Designing a minibinder against IalB

The target is the invasion associated locus B (IalB) protein from Stappiaceae, and the sequence used here may represent just one domain of it. The site of interest spans several strands and neighbouring loops.

Target sequence: MRTALFSFFYLTLATSFPAIAADYGKWHTDTAHGYERYWTESSSGARFTIWCPPNHAVRNTLIGVRIKGRRPDPGSTVLVELDHKLIKFRAGNDGYIYNDCPACSDNMTYFWHRLRSSVKFAVQLEDRRYSGFSLNGVREAMAGSVCSSQMAQNMR

The starting binder, a helical design of 73 residues: NLYRAYLKLIVFIDEEKEQGEDNAEEAYKALEEFREEIKSDSSSDSHSEEQKKIYEEYYKELAEYLKELISSQ

Folding the sequences together gives this model.
Amino acid sequence: MRTALFSFFYLTLATSFPAIAADYGKWHTDTAHGYERYWTESSSGARFTIWCPPNHAVRNTLIGVRIKGRRPDPGSTVLVELDHKLIKFRAGNDGYIYNDCPACSDNMTYFWHRLRSSVKFAVQLEDRRYSGFSLNGVREAMAGSVCSSQMAQNMR
Amino acid sequence: NLYRAYLKLIVFIDEEKEQGEDNAEEAYKALEEFREEIKSDSSSDSHSEEQKKIYEEYYKELAEYLKELISSQ
């Protein structure tokens, strides 16, 4: 007669939460209506977009930000953090950032170069909306010349 | 400012693809602002007139595109 050993099988239910594989913000470039776009998206659906004119004129650029599906409040400050540097933008009446004043154009030029050379990028809005953005692929999208496509230069 | 009006319009059209009906009204407003800026550009030199004609063609194309985009939703 074999003695039955009662083994209590400890069934550990390994609940694997599906990793939400964020398509972490790769920087993209495309063209819409003759303007070059440079944009990225956070895992939560926040978006940061730079619109550059075909003549690359910095004064004719637009920056669009959406966090939680909404643009900045009209007239509000948009605070950009690039590593340990802070850059301030002002949202217009429509929530977009225009760079058509001399100081605004200089600020945009600085922002372009800082963006290409930074590791950390985040945006804070006046109503406390906040998003981090990846800089993955930023130098593959943006050329050293302000408002110019690195991908277009590579195809030449 | 004609460059501002044009840029606002193309941005709103791009966002209409993503946001639906809430952006449609803003896109139509931007389209009208762009048309008014084209009309109000009073420069008479030959470079201004050529540029104005180019923007008038852009207006027609964007107006038709926006109409098609909204009616297909």
């Amino acid at each position: 007669m074999r003695t039955a050993l009662f083994s209590f099988f400890y069934l550990t239910l390994a609940t694997s939460f599906p990793a939400i594989a964020a398509d972490y913000g790769k920087w993209h470039t495309d063209t819409a209506h003759g303007y070059e776009r440079y944009w990225t998206e956070s895992s939560s659906g926040a978006r940061f977009t730079i619109w550059c004119p075909p003549n690359h004129a910095v004064r004719n650029t637009l920056i669009g930000v959406r966090i939680k599906g909404r643009r900045p409040d009209p007239g509000s400050t948009v605070l950009v953090e690039l590593d340990h540097k802070l850059i301030k933008f002002r949202a217009g009446n429509d929530g977009y950032i225009y760079n058509d004043c001399p100081a605004c154009s200089d600020n945009m030029t600085y922002f372009w170069h800082r963006l290409r050379s930074s590791v950390k990028f985040a945006v804070q809005l006046e109503d406390r909306r906040y998003s981090g953005f990846s800089l993955n692929g930023v130098r593959e999208a943006m050329a050293g010349s302000v408002c110019s496509s690195q991908m277009a230069q590579n195809m030449r | 400012n004609l460059y501002r009006a044009y840029l606002k319009l193309i941005v709103f059209i791009d966002e209409e693809k993503e946001q639906g009906e809430d952006n449609a009204e803003e896109a139509y407003k931007a389209l009208e602002e762009f048309r008014e800026e084209i009309k109000s550009d009073s420069s008479s030199d030959s470079h201004s007139e050529e540029q104005k004609k180019i923007y008038e063609e852009y207006y027609k194309e964007l107006a038709e595109y926006l109409k098609e985009l909204i009616s297909s939703q």

Every structure and change in binding described here is a computational prediction, not an experimental observation. Each mutant is made from the best design so far, called the incumbent, and compared with it.

Is the binder better, worse or tied after changing glycine 20 to glutamate, in a loop? Worse, by prediction. The starting design cannot be placed reliably on the target, and neither can this mutant, so there are no contacts to explain the difference.

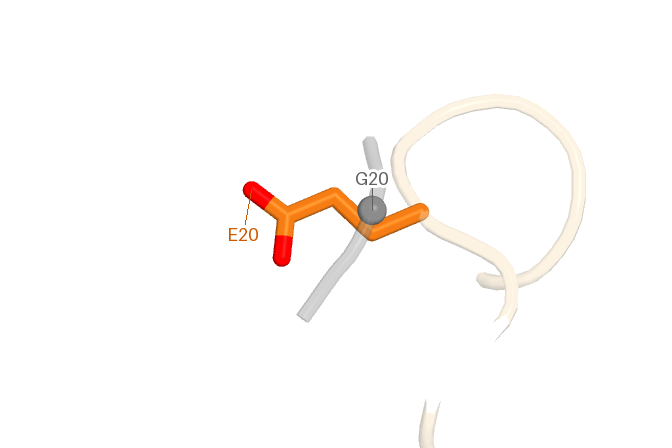
Glycine 20 to glutamate, with no target residue near enough to draw; close-ups show the old side chain in gray, the new one in orange and any target residues in blue. Dashes in these pictures mark polar contacts in a single prediction; the text counts only contacts that most of the models share.

After changing leucine 7 to phenylalanine, in the first helix, how well does the binder bind? Probably less well than before, the model says. The larger aromatic side chain may be harder to accommodate, but the binder's placement is too uncertain to tell.

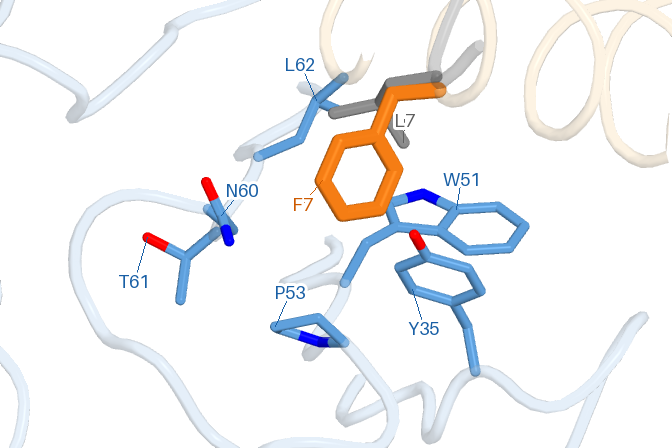
Leucine 7 to phenylalanine near target Tyr35, Trp51, Thr61 and Leu62, with the old binder overlaid on the new pose.

How should serine 44 to leucine, in a binder loop, rank against the incumbent? Below it in predicted binding. No dependable pose emerges, though a greasy side chain is generally a poor substitute for serine if a loop faces water.

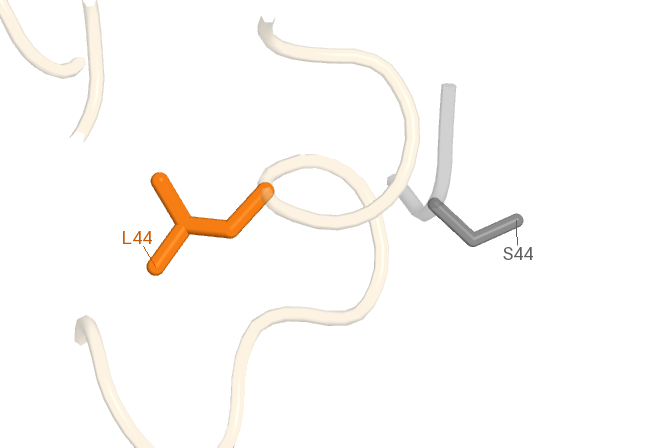
Serine 44 to leucine, with the old binder overlaid on the new pose and no target residue within drawing range.

In what direction, if any, would asparagine 1 to aspartate, at the binder's amino terminus, move binding? Downward, the prediction says. The edit adds negative charge with little change in shape, but what that charge meets is unresolved.

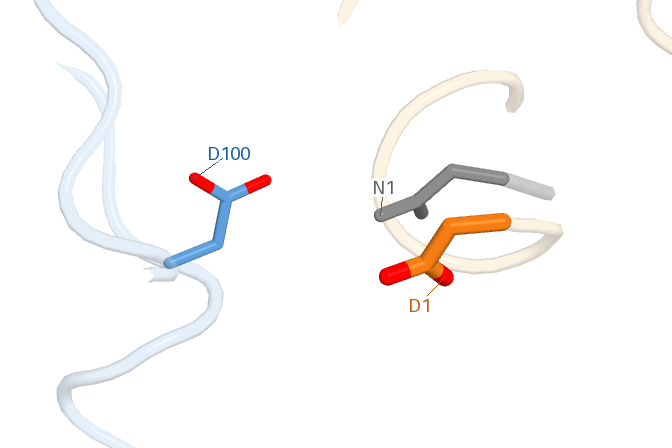
Asparagine 1 to aspartate, shown with target Asp100.

How would you rate isoleucine 13 to arginine, in the binder's first helix? Most likely neutral, as computed. Exchanging a branched hydrocarbon for a long, charged side chain leaves the pose unsettled, and the starting design remains the incumbent.

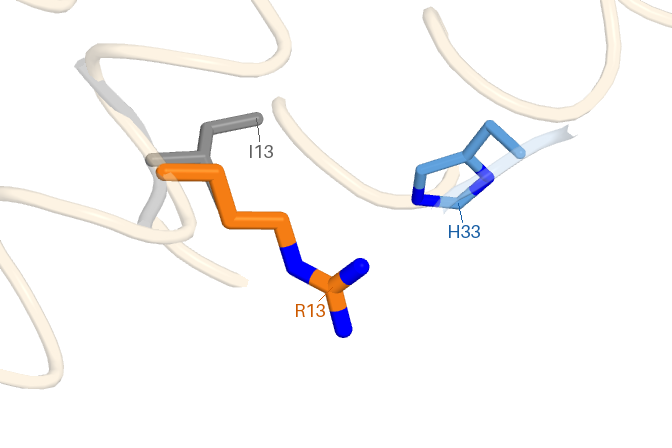
Isoleucine 13 to arginine, shown with target His33.

Should you expect isoleucine 10 to proline, in the same helix, to boost binding? No, expect a decline. There are no trustworthy contacts to consult, but proline lacks the backbone hydrogen that a helix uses for bonding, and this far in it may cause a kink.

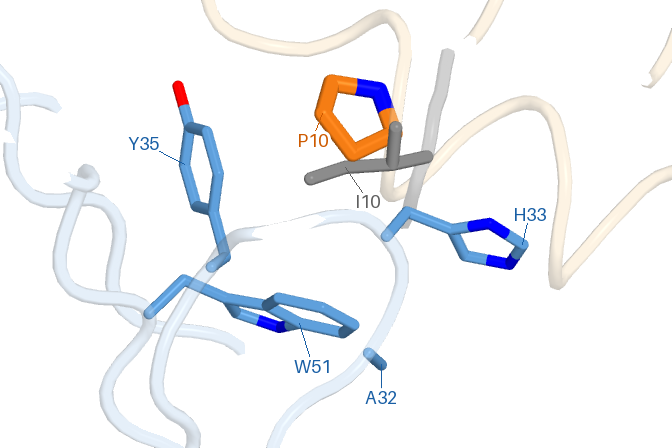
Isoleucine 10 to proline, shown with target Ala32, His33, Tyr35 and Trp51.

Is lysine 8 to tyrosine, also in the first helix, better, worse or a tie? The prediction is worse. A flexible positive side chain gives way to a neutral ring, and without a reliable complex the effects of charge and shape cannot be separated.

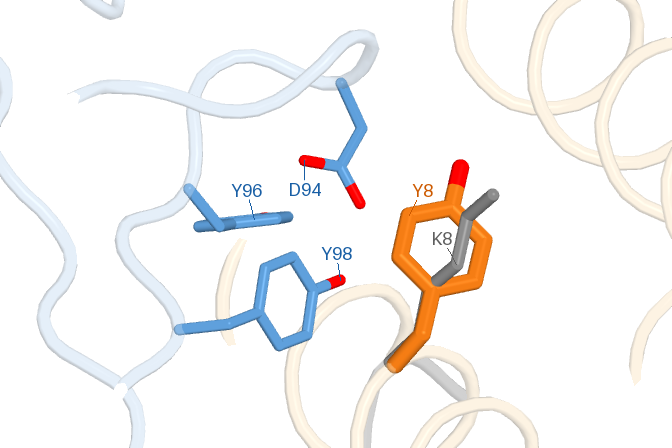
Lysine 8 to tyrosine, shown with target Asp94, Tyr96 and Tyr98.

How well does the binder bind after changing its terminal asparagine 1 to phenylalanine? It is predicted to bind less well, and its placement stays uncertain. Since aspartate also loses here, the position may prefer a neutral, polar side chain.

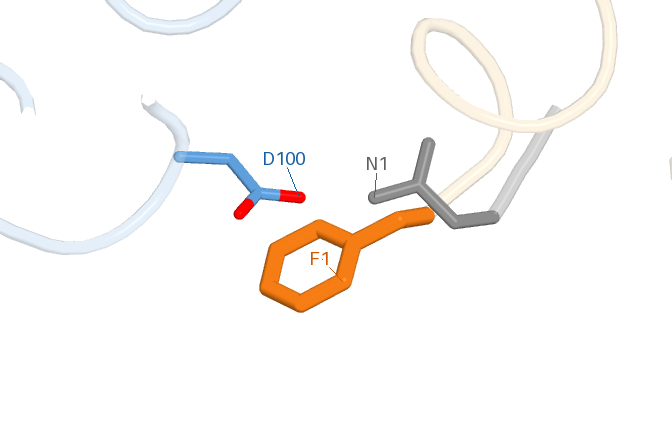
Asparagine 1 to phenylalanine, shown with target Asp100.

Where should aspartate 14 to asparagine, in the first helix, rank against the incumbent? Above it in predicted binding. The binder now takes a credible pose, with Asn14 resting against target Trp51. A neutral amide is plausibly easier to shield from water beside an aromatic ring than a charged carboxylate is. This mutant becomes the incumbent.

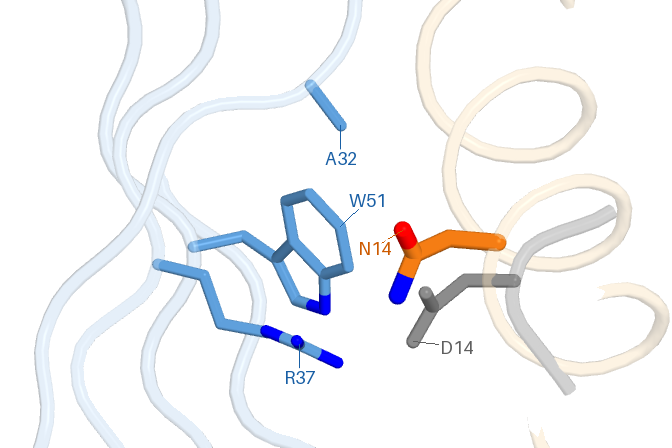
Aspartate 14 to asparagine, shown with target Ala32, Arg37 and Trp51.

The binder's Leu62, in its third helix, leans on target His33. Which way, if any, would leucine 62 to arginine move binding? Sharply downward, by prediction. The mutant no longer has a well-defined place on the target, suggesting that a long, charged side chain cannot replace leucine's nonpolar contact with the histidine ring.

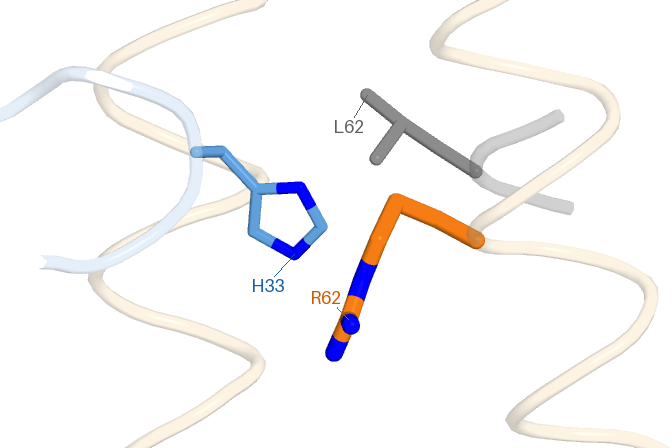
Binder leucine 62 to arginine near target His33, with the mutant overlaid on the earlier design's pose.

The binder's loop residue Gly20 has no consistent partner on the target. With Asn14 in place, how would you rate glycine 20 to glutamate? Most likely harmful, according to the model, and the pose becomes uncertain. No direct contact explains this, but a loss in both backgrounds suggests that the loop needs glycine's backbone freedom or tolerates extra negative charge poorly.

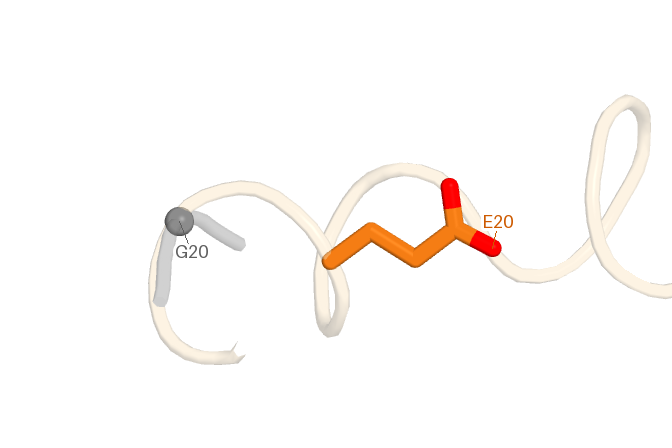
Glycine 20 to glutamate, with the mutant overlaid on the earlier design's pose and no target residue near enough to draw.

Near the start of the first helix, binder Tyr3 lies against target Tyr35 and Asn60, hydrogen bonding to the former and to the backbone of the latter. Should you expect tyrosine 3 to proline to boost binding? Yes, a large boost is predicted. Pro3 only grazes those residues, but binder Leu7 gains contact with target Thr61, and binder Glu18 no longer sits near the like charge of target Asp30. Removing the bulky ring may let the helix settle more favorably, and proline is usually tolerated better in a helix's first turn than in its middle. Pro3 joins Asn14 in the incumbent.

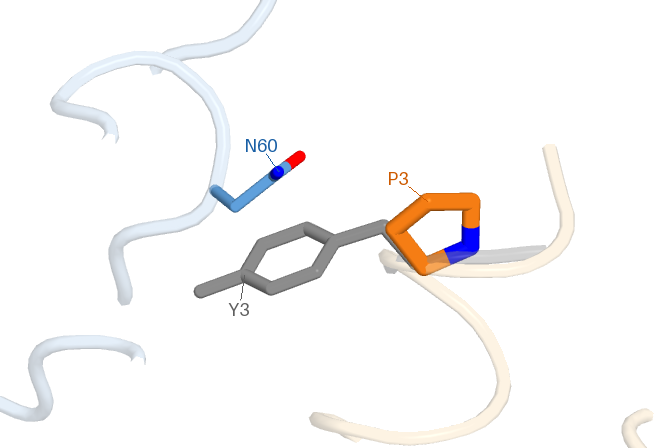
Tyrosine 3 to proline near target Asn60, with the old binder overlaid on the new pose.

Midway along that helix, binder Val11 nestles among the target's Trp51, Leu62 and Tyr96. Is valine 11 to tyrosine better, worse or a tie? Far worse, as modelled. The binder loses its defined pose, probably because a space that suits valine cannot hold a large ring.

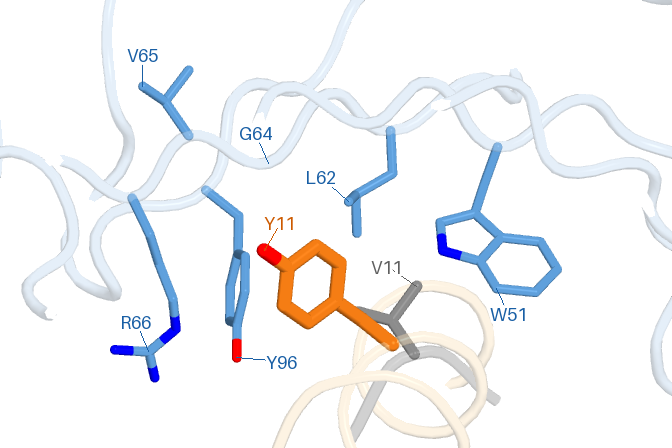
Valine 11 to tyrosine, shown with target residues including Trp51, Leu62, Arg66 and Tyr96.

Arg4, in the binder's first helix, lies along target Tyr98 and forms a salt bridge with target Asp100. After arginine 4 to lysine, how well does the binder bind? Probably less well, by prediction. Lysine keeps both partners, yet binder Asn1 loses its hydrogen bond to Asp100, and binder Tyr65 loses contact with target His33. Arginine's broad, flat tip may hold an alignment that charge alone cannot.

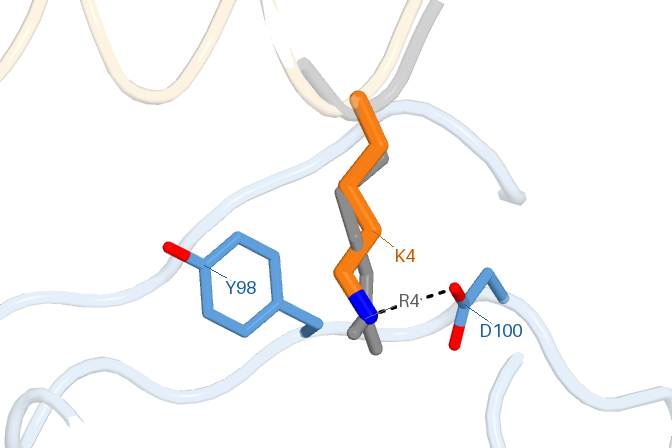
Arginine 4 to lysine, shown with target Tyr98 and Asp100.

In the same helix, binder Tyr6 rests against target Tyr35. How should tyrosine 6 to glycine rank against the incumbent? Far below it in predicted binding. Glycine hardly reaches Tyr35. Although binder Pro3 moves against target Asn60, binder Phe12 leaves target Tyr96, and the salt bridges from binder Lys8 to target Asp94 and from binder Glu26 to target Arg71 disappear. Losing the ring while loosening the helix may unsettle the wider interface.

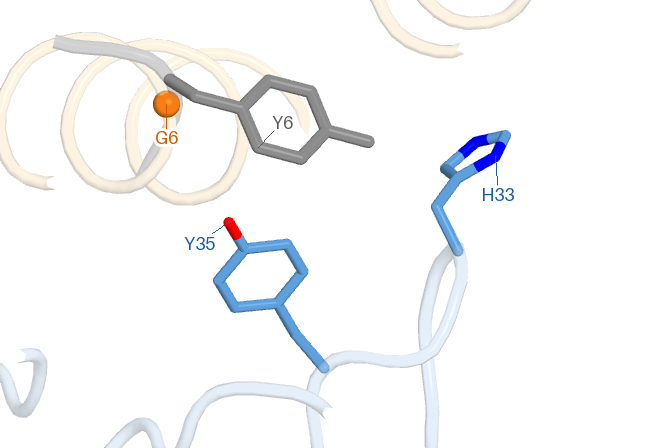
Tyrosine 6 to glycine, shown with target His33 and Tyr35.

Return to binder Val11, among the target's Trp51, Leu62 and Tyr96. In what direction, if any, would valine 11 to alanine move binding? Downward, the model predicts. Alanine keeps the leucine and tyrosine contacts but loses Trp51. Elsewhere, binder Leu7 meets Trp51, binder Glu15 meets Tyr96, and binder Asn14 hydrogen bonds to target Arg37. These gains apparently do not repay an underfilled hollow. Read alongside the tyrosine mutant, this suggests a position sensitive to size in both directions.

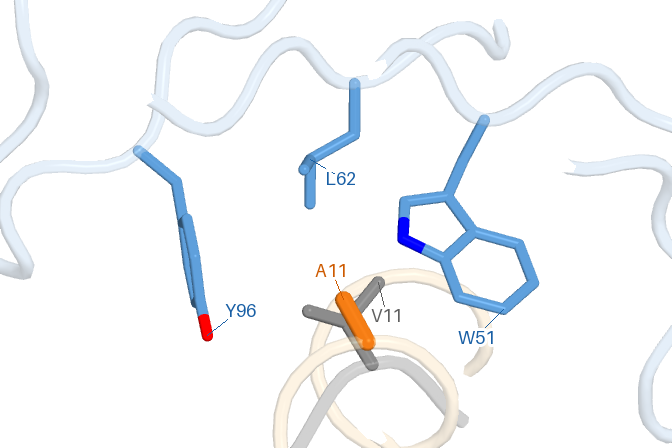
Valine 11 to alanine, shown with target Trp51, Leu62 and Tyr96.

Given binder Arg4's contact with target Tyr98 and its salt bridge to target Asp100, how would you rate arginine 4 to glutamate? Most likely very harmful to predicted binding. Glu4 still touches Tyr98 but puts a negative charge beside Asp100. Binder Asn1 loses its hydrogen bond to that aspartate, while binder Lys8 gains contact with Tyr98 and loses its salt bridge to target Asp94. Repulsion plausibly explains why this edit costs more than lysine does.

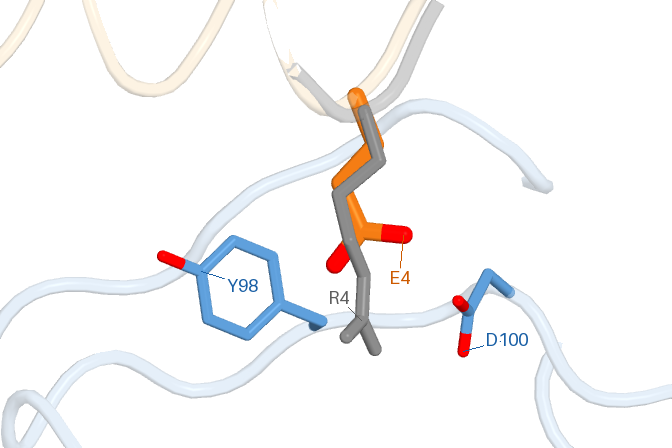
Arginine 4 to glutamate, shown with target Tyr98 and Asp100.

At the far end of the first helix, binder Glu18 forms salt bridges with target Arg37 and Arg47. Should you expect glutamate 18 to tryptophan to boost binding? No, expect a steep decline. The mutant cannot be positioned with confidence. Tryptophan offers the arginines no opposite charge, and its bulk may add to the trouble.

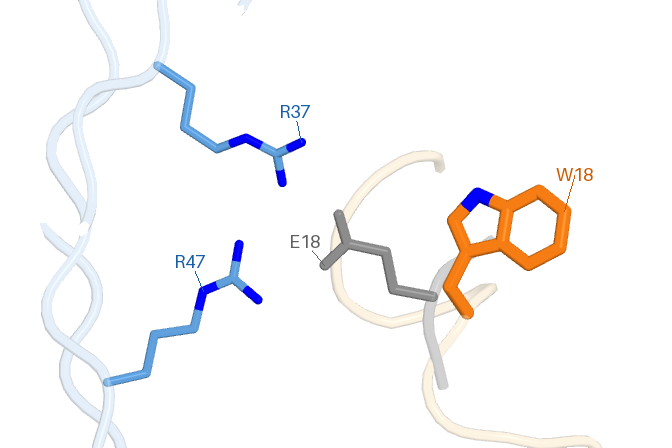
Glutamate 18 to tryptophan, shown with target Arg37 and Arg47.

Binder Phe12, also in the first helix, sits against target Tyr96. Is phenylalanine 12 to glutamate better, worse or a tie? Far better, by prediction. Glu12 keeps the contact with Tyr96, adds a hydrogen bond to it and forms a salt bridge with target Arg71. It seems to satisfy polar groups that phenylalanine cannot, and the edit is kept.

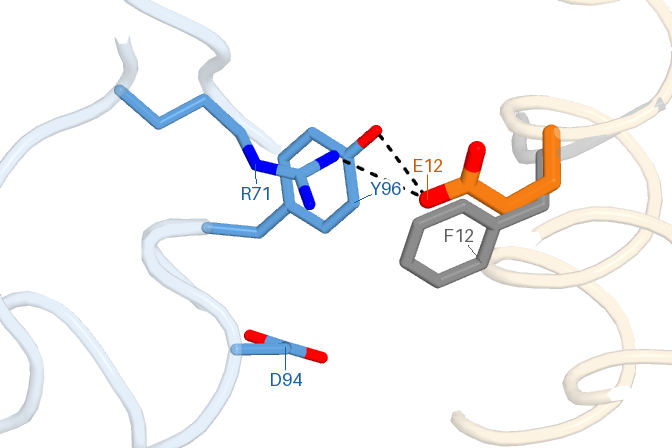
Phenylalanine 12 to glutamate, shown with target Arg71, Asp94 and Tyr96.

The best design overall combines aspartate 14 to asparagine, tyrosine 3 to proline and phenylalanine 12 to glutamate. It is predicted to bind far better than the start, with a confidently modelled interface.

Final sequence: NLPRAYLKLIVEINEEKEQGEDNAEEAYKALEEFREEIKSDSSSDSHSEEQKKIYEEYYKELAEYLKELISSQ

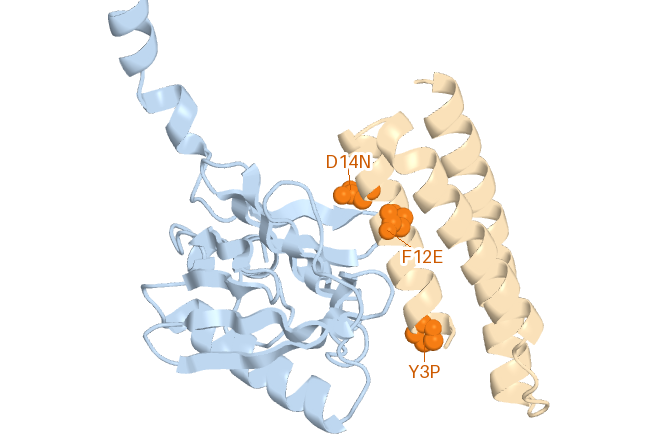
The whole final complex, with the target in pale blue, the binder in pale orange and the side chains that differ from the start as orange spheres.

The predictions favor a binder whose first helix carries most of the interface, with an uncharged core facing the target's aromatic residues. Binder Val11 appears well sized for the target's Trp51, Leu62 and Tyr96, and neutral Asn14 is preferred to aspartate beside Trp51. Binder Tyr6, Leu7 and Ile10 cover target Tyr35, while the binder's Leu62 and Tyr65 add support from the third helix at target His33. At binder position 3, compact proline is favored over tyrosine despite making less contact.

Around that core, the predictions favor complementary polar side chains. Binder Arg4 and Lys8 meet target Asp100 and Asp94 respectively, with binder Asn1 also hydrogen bonding to Asp100. Binder Glu12 faces target Arg71, and binder Glu18 faces target Arg37 and Arg47. Binder Glu15 and Glu26 likewise pair with target Arg66 and Arg71, though no edit tests them.

They disfavor enlarging or shrinking the binder's Val11, replacing Arg4 even with lysine, stripping the ring from Tyr6, trading Glu18 for neutral bulk and putting arginine at binder position 62. They also favor keeping proline out of the middle of the first helix and keeping Gly20, even though it makes no steady contact with the target.